The target was a secretion system C-terminal sorting domain-containing protein from an unclassified Runella, or possibly one domain of it.

Target sequence: MTDNGLFATVLPNPVTNMLRLKIQDSKGQVVQTVLTDASGRQVMGRKFVPETNTHQEEFGVSELPTGMYFLKVTTADQQATLKVVKVQ

Starting antibody Fv, with heavy (H:) and light (L:) chains each numbered sequentially: VH: EVQLQQSGAELVRPGALVKLSCKASGFTFTNYPLHWVKQRPEQGLEWIGWIILGRRQTIYDPRFRGKASITADTSSNTAYLQLSSLTSEDAAVYYCATFGFFDGHDFDYWGQGTTLTVSA VL: DIQMTQSPSSLFASLGGKVTITCKASQDTNNDLAWFQHKPGKGPRLLIHYASNLLPGIPSRFSGSGSGRDYSFSISNLEPEDIATYYCLQDIIYDTFGGGTKLEIK

Here is the predicted structure of the unmutated complex.
């Protein structure tokens, strides 16, 4: 398994209210997302199946405390971990 | 208050087809997996698959492909499990459930179970 | 597809004691591992998600730990209400239950 087929990015970063995850080349695959805080505790999660090879998901994060978070994005073949900085 | 209400017990013959239902109330599960789980006394719990109702997205355990078909009706907030070509191995209690941690919330909701009996 | 090996298949324990149940995955599950309690005549009950996170209302005498392929679940200060069958579930892409552990208390 390699990360070469999975492309995941988040915007804006730093974020205040709404985090947009863009996922590439994952049409028809289950995508699991897990957001953890700095202590490794899960604070958000979602599963979905992209219908196209360019897909976006939006996560409301306004209620999360300020700090550093890690968004883990996992498919059957690949995974990525994205650093997310919550401000305000 | 969240409730998952399943359809009543079924007695069917081998080779037949059956469709079980699971109606959610007090909860909009448009973006969360609703699972189907098979329970047999000797084999424990087996995961069949899930559906995300509002997205009409389904995923199956490979062992249940060709046996199970999961569908939904968003207007009635109801999921369905269809089982085809029934054999004695399909006799079980079937649960629908929403569980896990999604969008910052804990889920642990189970239907009451539907007993399926397959007899000649 | 991920296979889960849960051990032991059955346990006998004393009130007030401690038991530990293990699950080993065929590949890394990235802490997406849950523990369920299942009593006869009732649906399963989720106790722990993400390897170690207790659900609200679950007593602290229940605990989970582990990472990668190896996960453990423990109950301390055993009470009669803990008589049940316990299952791990990996919850990444396809969900897979472990074979279950039947706990009896003497």
């Amino acid at each position: 398994m390699t990360d070469n087929g999975l492309f995941a990015t988040v915007l804006p970063n730093p974020v205040t209210n709404m985090l947009r995850l863009k996922i590439q080349d994952s049409k028809g695959q289950v995508v699991q997302t897990v957001l953890t805080d700095a202590s490794g505790r899960q604070v958000m999660g979602r599963k979905f199946v992209p219908e196209t090879n360019t897909h976006q998901e939006e996560f409301g994060v306004s209620e999360l405390p300020t700090g550093m978070y890690f968004l883990k994005v996992t498919t059957a073949d690949q995974q990525a971990t994205l650093k997310v900085v919550k401000v305000q | 208050e969240v409730q998952l209400q399943q359809s009543g017990a079924e007695l069917v013959r081998p080779g037949a087809l059956v469709k079980l239902s699971c109606k959610a109330s007090g909860f909009t599960f448009t973006n969360y997996p609703l699972h189907w789980v098979k329970q047999r006394p000797e084999q424990g719990l087996e995961w069949i698959g899930w559906i995300i109702l509002g997205r009409r997205q389904t995923i199956y355990d490979p062992r249940f492909r060709g046996k199970a078909s999961i569908t939904a009706d968003t207007s009635s907030n109801t999921a369905y499990l269809q089982l085809s070509s029934l054999t004695s191995e399909d006799a079980a209690v079937y649960y629908c459930a929403t569980f896990g941690f999604f969008d910052g919330h804990d889920f642990d909701y189970w239907g009451q179970g539907t007993t399926l009996t397959v007899s000649a | 597809d991920i296979q889960m090996t849960q051990s032991p298949s059955s346990l006998f324990a004393s009130l007030g004691g401690k038991v530990t149940i293990t699950c080993k995955a065929s590949q890394d599950t990235n802490n997406d591992l849950a523990w369920f309690q299942h009593k006869p005549g009732k649906g399963p009950r989720l106790l722990i998600h993400y390897a170690s996170n207790l659900l609200p209302g679950i007593p602290s005498r229940f605990s989970g730990s582990g990472s990668g392929r190896d996960y453990s679940f423990s109950i301390s200060n055993l009470e009669p209400e803990d008589i049940a069958t316990y299952y791990c579930l990996q919850d990444i892409i396809y969900d897979t239950f472990g074979g279950g552990t039947k706990l009896e208390i003497k």

All structures and binding outcomes here were predicted by computer, and none was measured.

The first design carried H:Gln57→Leu, in CDR-H2. The glutamine packed against target Val49 and hydrogen-bonded to its backbone. This design was a far poorer predicted binder than the starting Fv, which remained the baseline. No reliable bound arrangement emerged, so the leucine's contacts could not be described. Leucine is similar in size to glutamine, but its side chain cannot form hydrogen bonds, and losing the link to the Val49 backbone was a plausible cause.

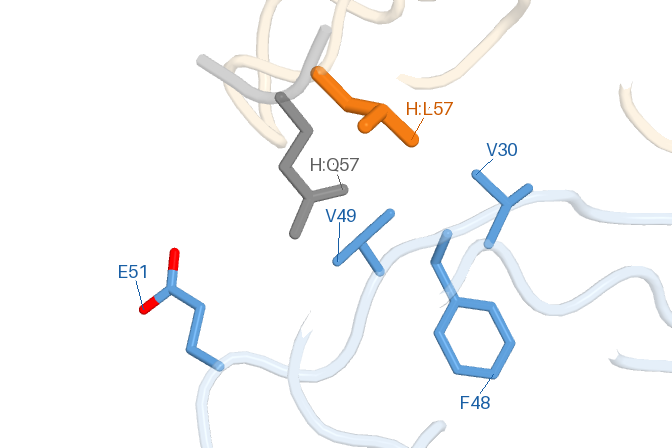
H:Gln57→Leu near target Val30, Phe48, Val49 and Glu51, with the old side chain gray, the new one orange and target residues blue. Throughout, dashed lines are the polar contacts of just the one model drawn; the description keeps to bonds found in a majority of the models.

The edit L:Ile92→Leu fell in CDR-L3, where the isoleucine made a backbone hydrogen bond to target Lys47. The result was a better predicted binder and became the baseline. Leucine no longer made that bond, but packed against target Thr74. The two side chains are isomers, so shape probably mattered: moving the branch one carbon away from the backbone may have let the residue settle against the target's strand.

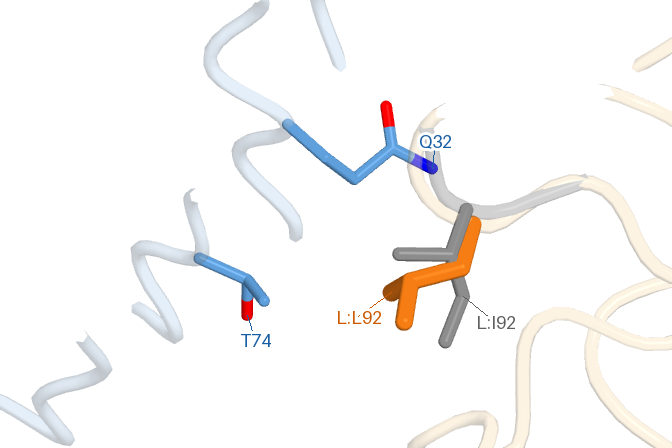
L:Ile92→Leu beside target Gln32 and Thr74.

In CDR-L1, L:Asp32→Gln replaced an aspartate that packed against and hydrogen-bonded to target Gln32. This gave a better predicted binder, and the edit was kept. The glutamine preserved both interactions. Nearby, L:Leu92 gained a backbone hydrogen bond to target Gln32, while L:Asp91 lost its salt bridge with target Lys47. A longer, neutral amide can both donate and accept hydrogen bonds, and may have suited the uncharged target glutamine better than a carboxylate did.

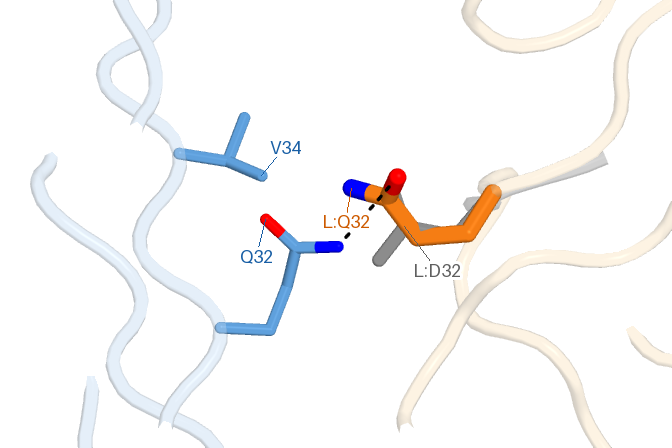
L:Asp32→Gln with target Gln32 and Val34.

Next came H:Ile59→Tyr, at a CDR-H2 position that rested on target Val30 and Val49 in the baseline. The design was a poorer predicted binder and was set aside. Tyrosine reached Val30 but not Val49, and L:Leu92 lost its bond to target Gln32. New packing of H:Asn31 on target Arg46, and of H:Trp50 and H:Ile52 on target Lys47, did not compensate. The long, flat ring probably fitted the two valines less well than a compact branched chain.

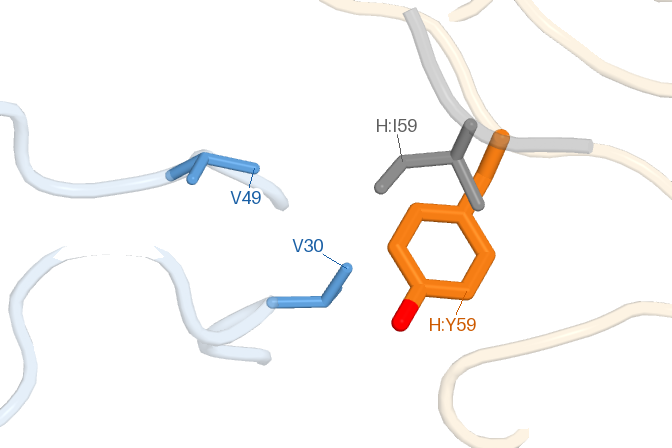
H:Ile59→Tyr next to target Val30 and Val49.

The pair H:Ile59→Leu + L:Leu92→Asn altered that same valine contact together with the leucine that packed on target Thr74 and bonded through the backbone to target Gln32. A poorer predicted binder resulted, and neither edit was retained. H:Leu59 touched only Val30, and L:Asn92 merely grazed target Gln32, Lys47 and Thr74. H:Trp50 gained packing on Lys47, but hydrogen bonds from L:Asn30 to target Gln79 and from L:Asp91 to target Gln32 disappeared. Either edit could have been responsible, although both replacements for H:Ile59 had now lost Val49, suggesting that isoleucine's shape mattered there.

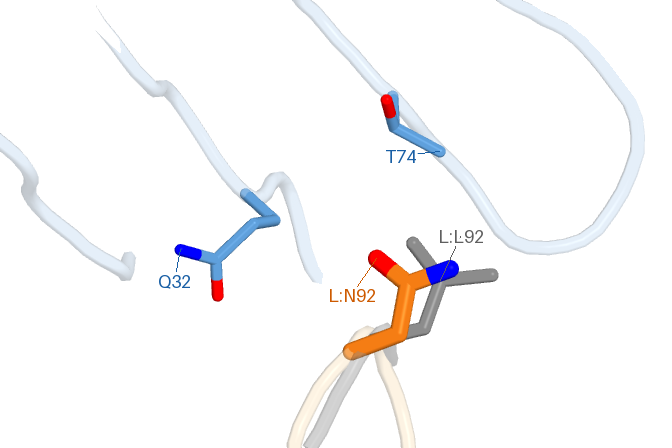
L:Leu92→Asn, one edit of the pair, with target Gln32 and Thr74.

Another design combined H:Phe101→Tyr + L:Asp91→Thr. The CDR-H3 phenylalanine lay across target Gln42, Val43 and Met44, and the CDR-L3 aspartate made backbone hydrogen bonds to target Gln32 and Lys47. The combination was a far poorer predicted binder, so the baseline stood. Yet both new residues kept those contacts, and the tyrosine added a backbone hydrogen bond to Gln42. The bond from L:Leu92 to target Gln32 gave way to one from L:Ile93. These contacts did not explain so large a decline. Burying a hydroxyl or removing a negative charge near Lys47 might have been costly, but the two effects could not be separated.

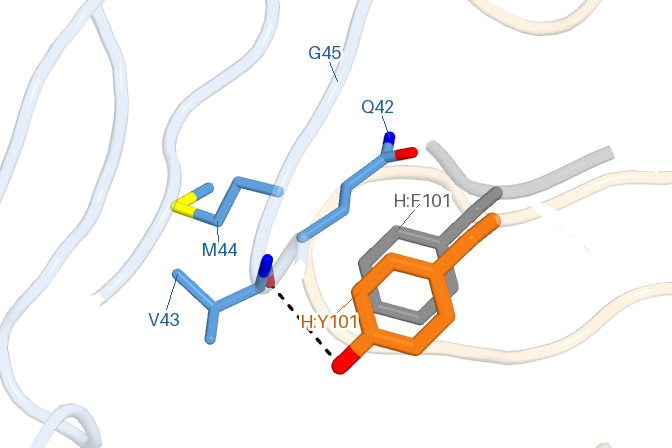
H:Phe101→Tyr, one edit of the pair, along target Gln42, Val43, Met44 and Gly45.

With L:Tyr50→Ala, CDR-L2 gave up a ring that covered target Val34, Thr36 and Gln42. The alanine design was a poorer predicted binder and was dropped. Its methyl group touched only Gln42. Hydrogen bonds shifted around it: L:Asn30 switched from target Gln79 to Lys72, L:Gln32 gained one to target Gln42, and L:Ile93 took over from L:Leu92 at target Gln32. The likely cost was uncovering Val34 and Thr36, whose nonpolar surfaces a broad ring could bury.

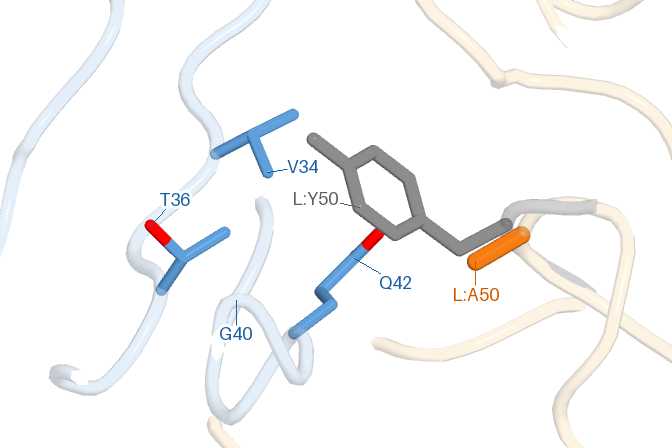
L:Tyr50→Ala facing target Val34, Thr36, Gly40 and Gln42.

The edits H:Pro33→Leu + L:Ile93→Leu were then made together. The CDR-H1 proline only brushed target Lys47, while the CDR-L3 isoleucine packed on target Val30, Thr74 and Thr75. This design was a better predicted binder, and both edits entered the baseline. H:Leu33 packed against Lys47. L:Leu93 kept Val30 and Thr75, exchanged Thr74 for Ala76 and gained a backbone hydrogen bond to Lys47, although L:Leu92 also left Thr74. Lysine has a long hydrocarbon stem beneath its charge, and enclosing it more fully may have helped. Neither edit could be credited alone.

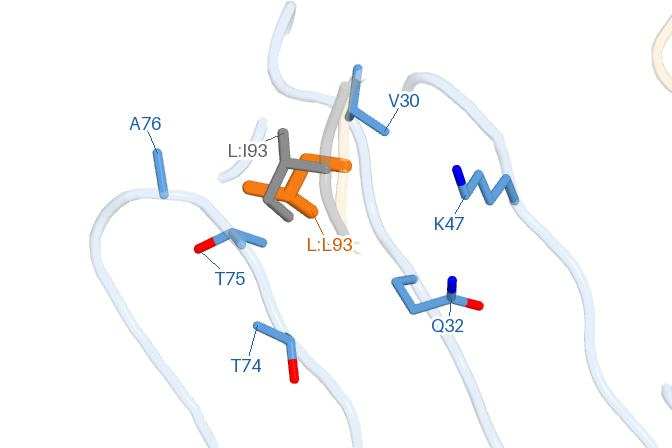
L:Ile93→Leu, one edit of the pair, among target Val30, Gln32, Lys47, Thr74, Thr75 and Ala76.

In CDR-H3, H:Gly104→Tyr put a large side chain where glycine had scarcely met target Val43, Met44 and Gly45. The design was about as good a predicted binder as the baseline and was not adopted. Tyrosine packed on target Met44, Gly60 and Leu64 and hydrogen-bonded to the Gly60 backbone, while H:Ile59 lost Val49. That loss, or the loss of glycine's backbone freedom, may have offset the added surface.

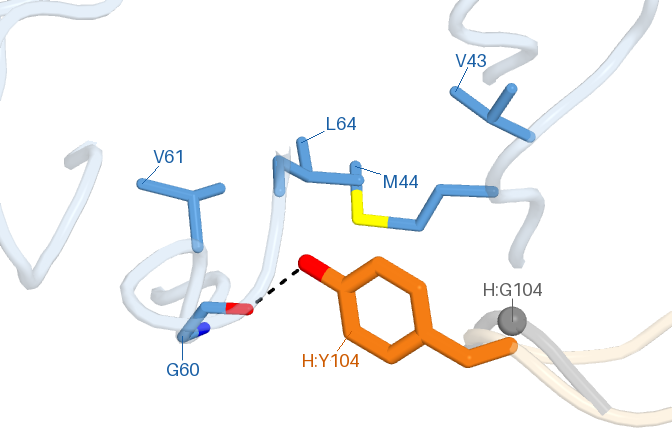
H:Gly104→Tyr with target Val43, Met44, Gly60, Val61 and Leu64.

The following design, H:Phe101→Leu + L:Leu93→Ser, reduced the ring on target Gln42, Val43 and Met44, along with the leucine that contacted target Val30, Thr75, Ala76 and Lys47. It was a poorer predicted binder, and both edits were discarded. H:Leu101 still reached the same residues, but L:Ser93 retained only Val30. H:Ile59 also lost Val49, and L:Asn30 lost its bond to target Gln79. Serine was probably too small and polar to cover the Thr75–Ala76 loop, though a cost from removing the ring could not be excluded.

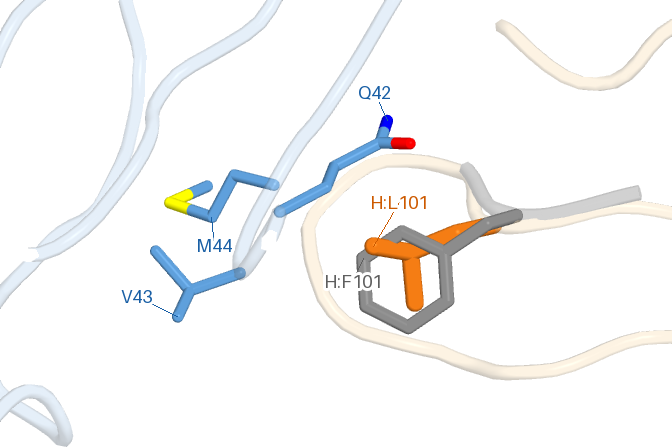
H:Phe101→Leu, one edit of the pair, against target Gln42, Val43 and Met44.

The edit L:Asn30→Asp placed a charge on a CDR-L1 residue that hydrogen-bonded to target Lys72 and Gln79. This made neither a better nor a poorer predicted binder, and asparagine stayed. The aspartate packed on Lys72 and formed a salt bridge with it, but gave up Gln79. L:Leu93 traded Ala76 for Thr74 and took over the bond to target Gln32 from L:Leu92. The ion pair may only have repaid the lost hydrogen bond and the cost of pulling water away from the charges.

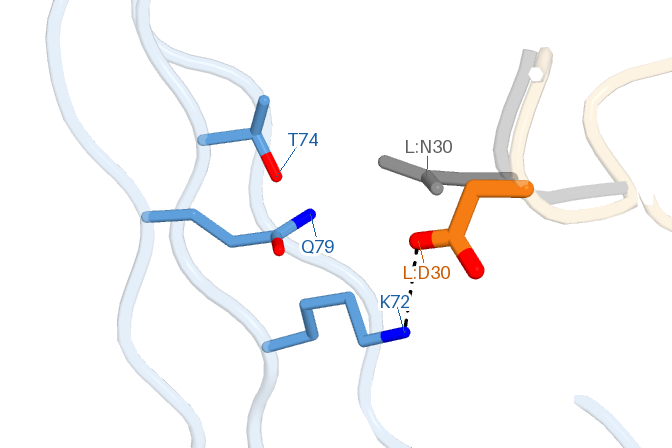
L:Asn30→Asp near target Lys72, Thr74 and Gln79.

At H:Thr58→Ser, the original CDR-H2 residue had no persistent contact with the target. The design was a comparable predicted binder, leaving the baseline unchanged. Serine made no lasting contact either, so the missing methyl group presumably mattered little.

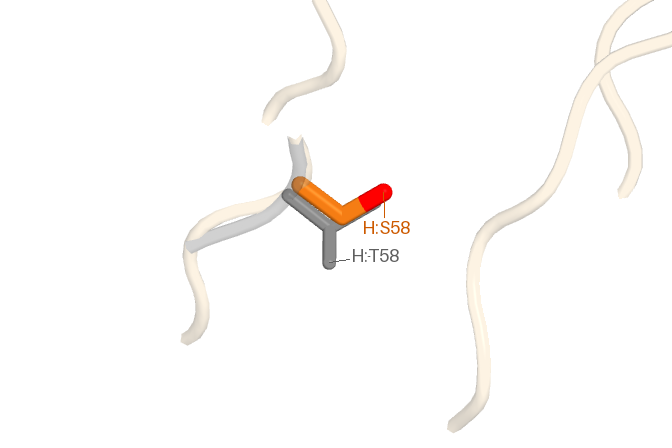
H:Thr58→Ser, with no target residue close enough to be drawn.

Two earlier edits were combined in H:Gly104→Tyr + L:Asn30→Asp, replacing the glycine beside target Val43 to Gly45 and the asparagine bonded to target Lys72 and Gln79. Together they gave a predicted binder level with the baseline, and were not carried forward. The tyrosine again reached Met44, Gly60 and Leu64, and the aspartate again paired with Lys72. L:Leu92 and L:Leu93 both gained packing on Thr74. As with each edit alone, the new contacts apparently did no more than balance their costs.

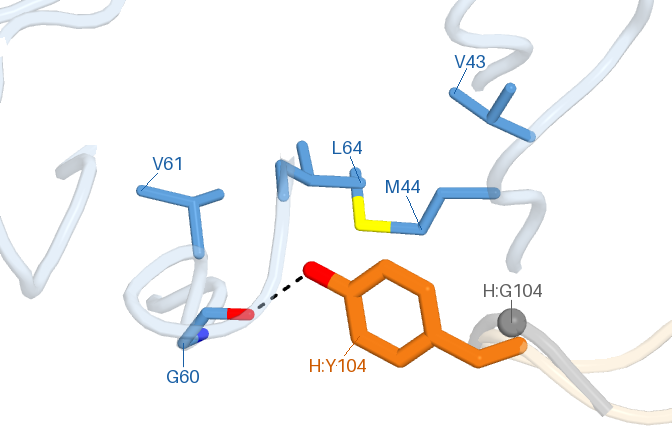
H:Gly104→Tyr, here paired with L:Asn30→Asp, beside target Val43, Met44, Gly60, Val61 and Leu64.

The edit H:Phe102→Leu changed a CDR-H3 ring that only skimmed target Gly45. The outcome was a similar predicted binder, and phenylalanine was retained. Leucine packed on target Arg46, but this position seemed too peripheral for the exchange to matter.

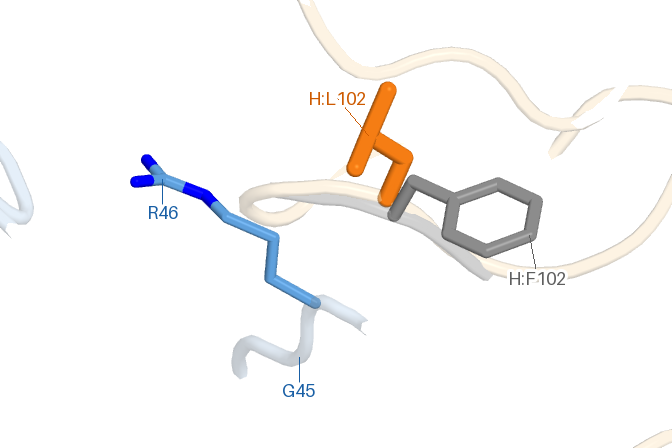
H:Phe102→Leu with target Gly45 and Arg46.

In CDR-L2, L:Asn53→Thr shortened a residue that leaned on target Arg41. This design was an essentially equivalent predicted binder and did not replace the baseline. Threonine had no stable target contact. H:Ile59 lost Val49, L:Asn30 lost Gln79, and the bond to target Gln32 passed from L:Leu92 to L:Leu93. The Arg41 contact probably contributed little, and these other losses, also seen in poorer designs, were evidently not decisive by themselves.

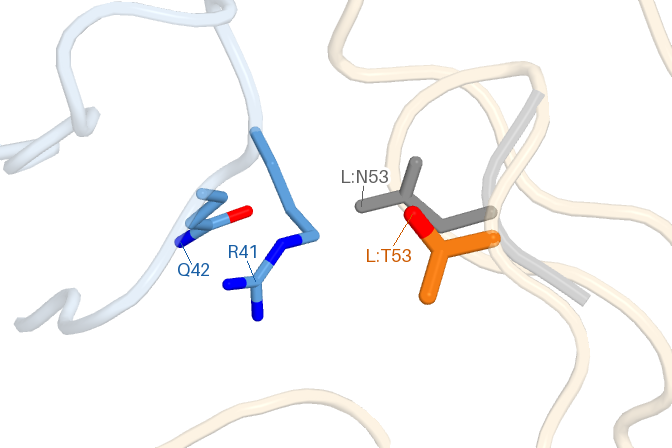
L:Asn53→Thr near target Arg41 and Gln42.

The best design overall carried H:Pro33→Leu + L:Asp32→Gln + L:Ile92→Leu + L:Ile93→Leu. It was a far better predicted binder than the starting Fv, with a confidently modelled interface.

Its sequence: VH: EVQLQQSGAELVRPGALVKLSCKASGFTFTNYLLHWVKQRPEQGLEWIGWIILGRRQTIYDPRFRGKASITADTSSNTAYLQLSSLTSEDAAVYYCATFGFFDGHDFDYWGQGTTLTVSA VL: DIQMTQSPSSLFASLGGKVTITCKASQDTNNQLAWFQHKPGKGPRLLIHYASNLLPGIPSRFSGSGSGRDYSFSISNLEPEDIATYYCLQDLLYDTFGGGTKLEIK

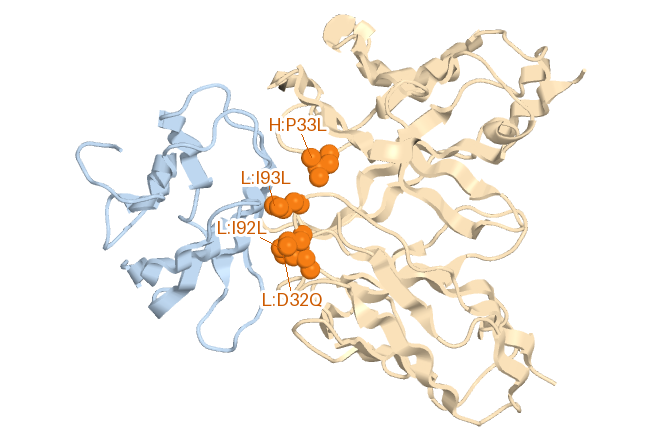
The whole final complex, with the target pale blue, the binder pale orange and side chains that differ from the start as orange spheres.

Against this target, the predictions favored well-shaped aliphatic side chains: leucine at L:92, the leucine pair at H:33 and L:93 around target Lys47 and the Thr75–Ala76 loop, and isoleucine at H:59 on target Val30 and Val49. They also favored a broad ring at L:50 over target Val34 and Thr36, glutamine at H:57 for the target's Val49 backbone, and glutamine at L:32 facing target Gln32. H:Phe101 and L:Asp91 were best left alone, although they were changed only in paired edits. The modelled interface also held salt bridges from H:Arg55, H:Asp103 and L:Asp95 to target Glu57, Arg46 and Lys47, respectively, whose importance went untested.

The predictions argued against removing the H:57 amide, enlarging H:59 to tyrosine or trimming L:50 to alanine, and less certainly against small polar residues at L:92 and L:93. Extra bulk at H:104 and a charge at L:30 added new interactions without improving predicted binding.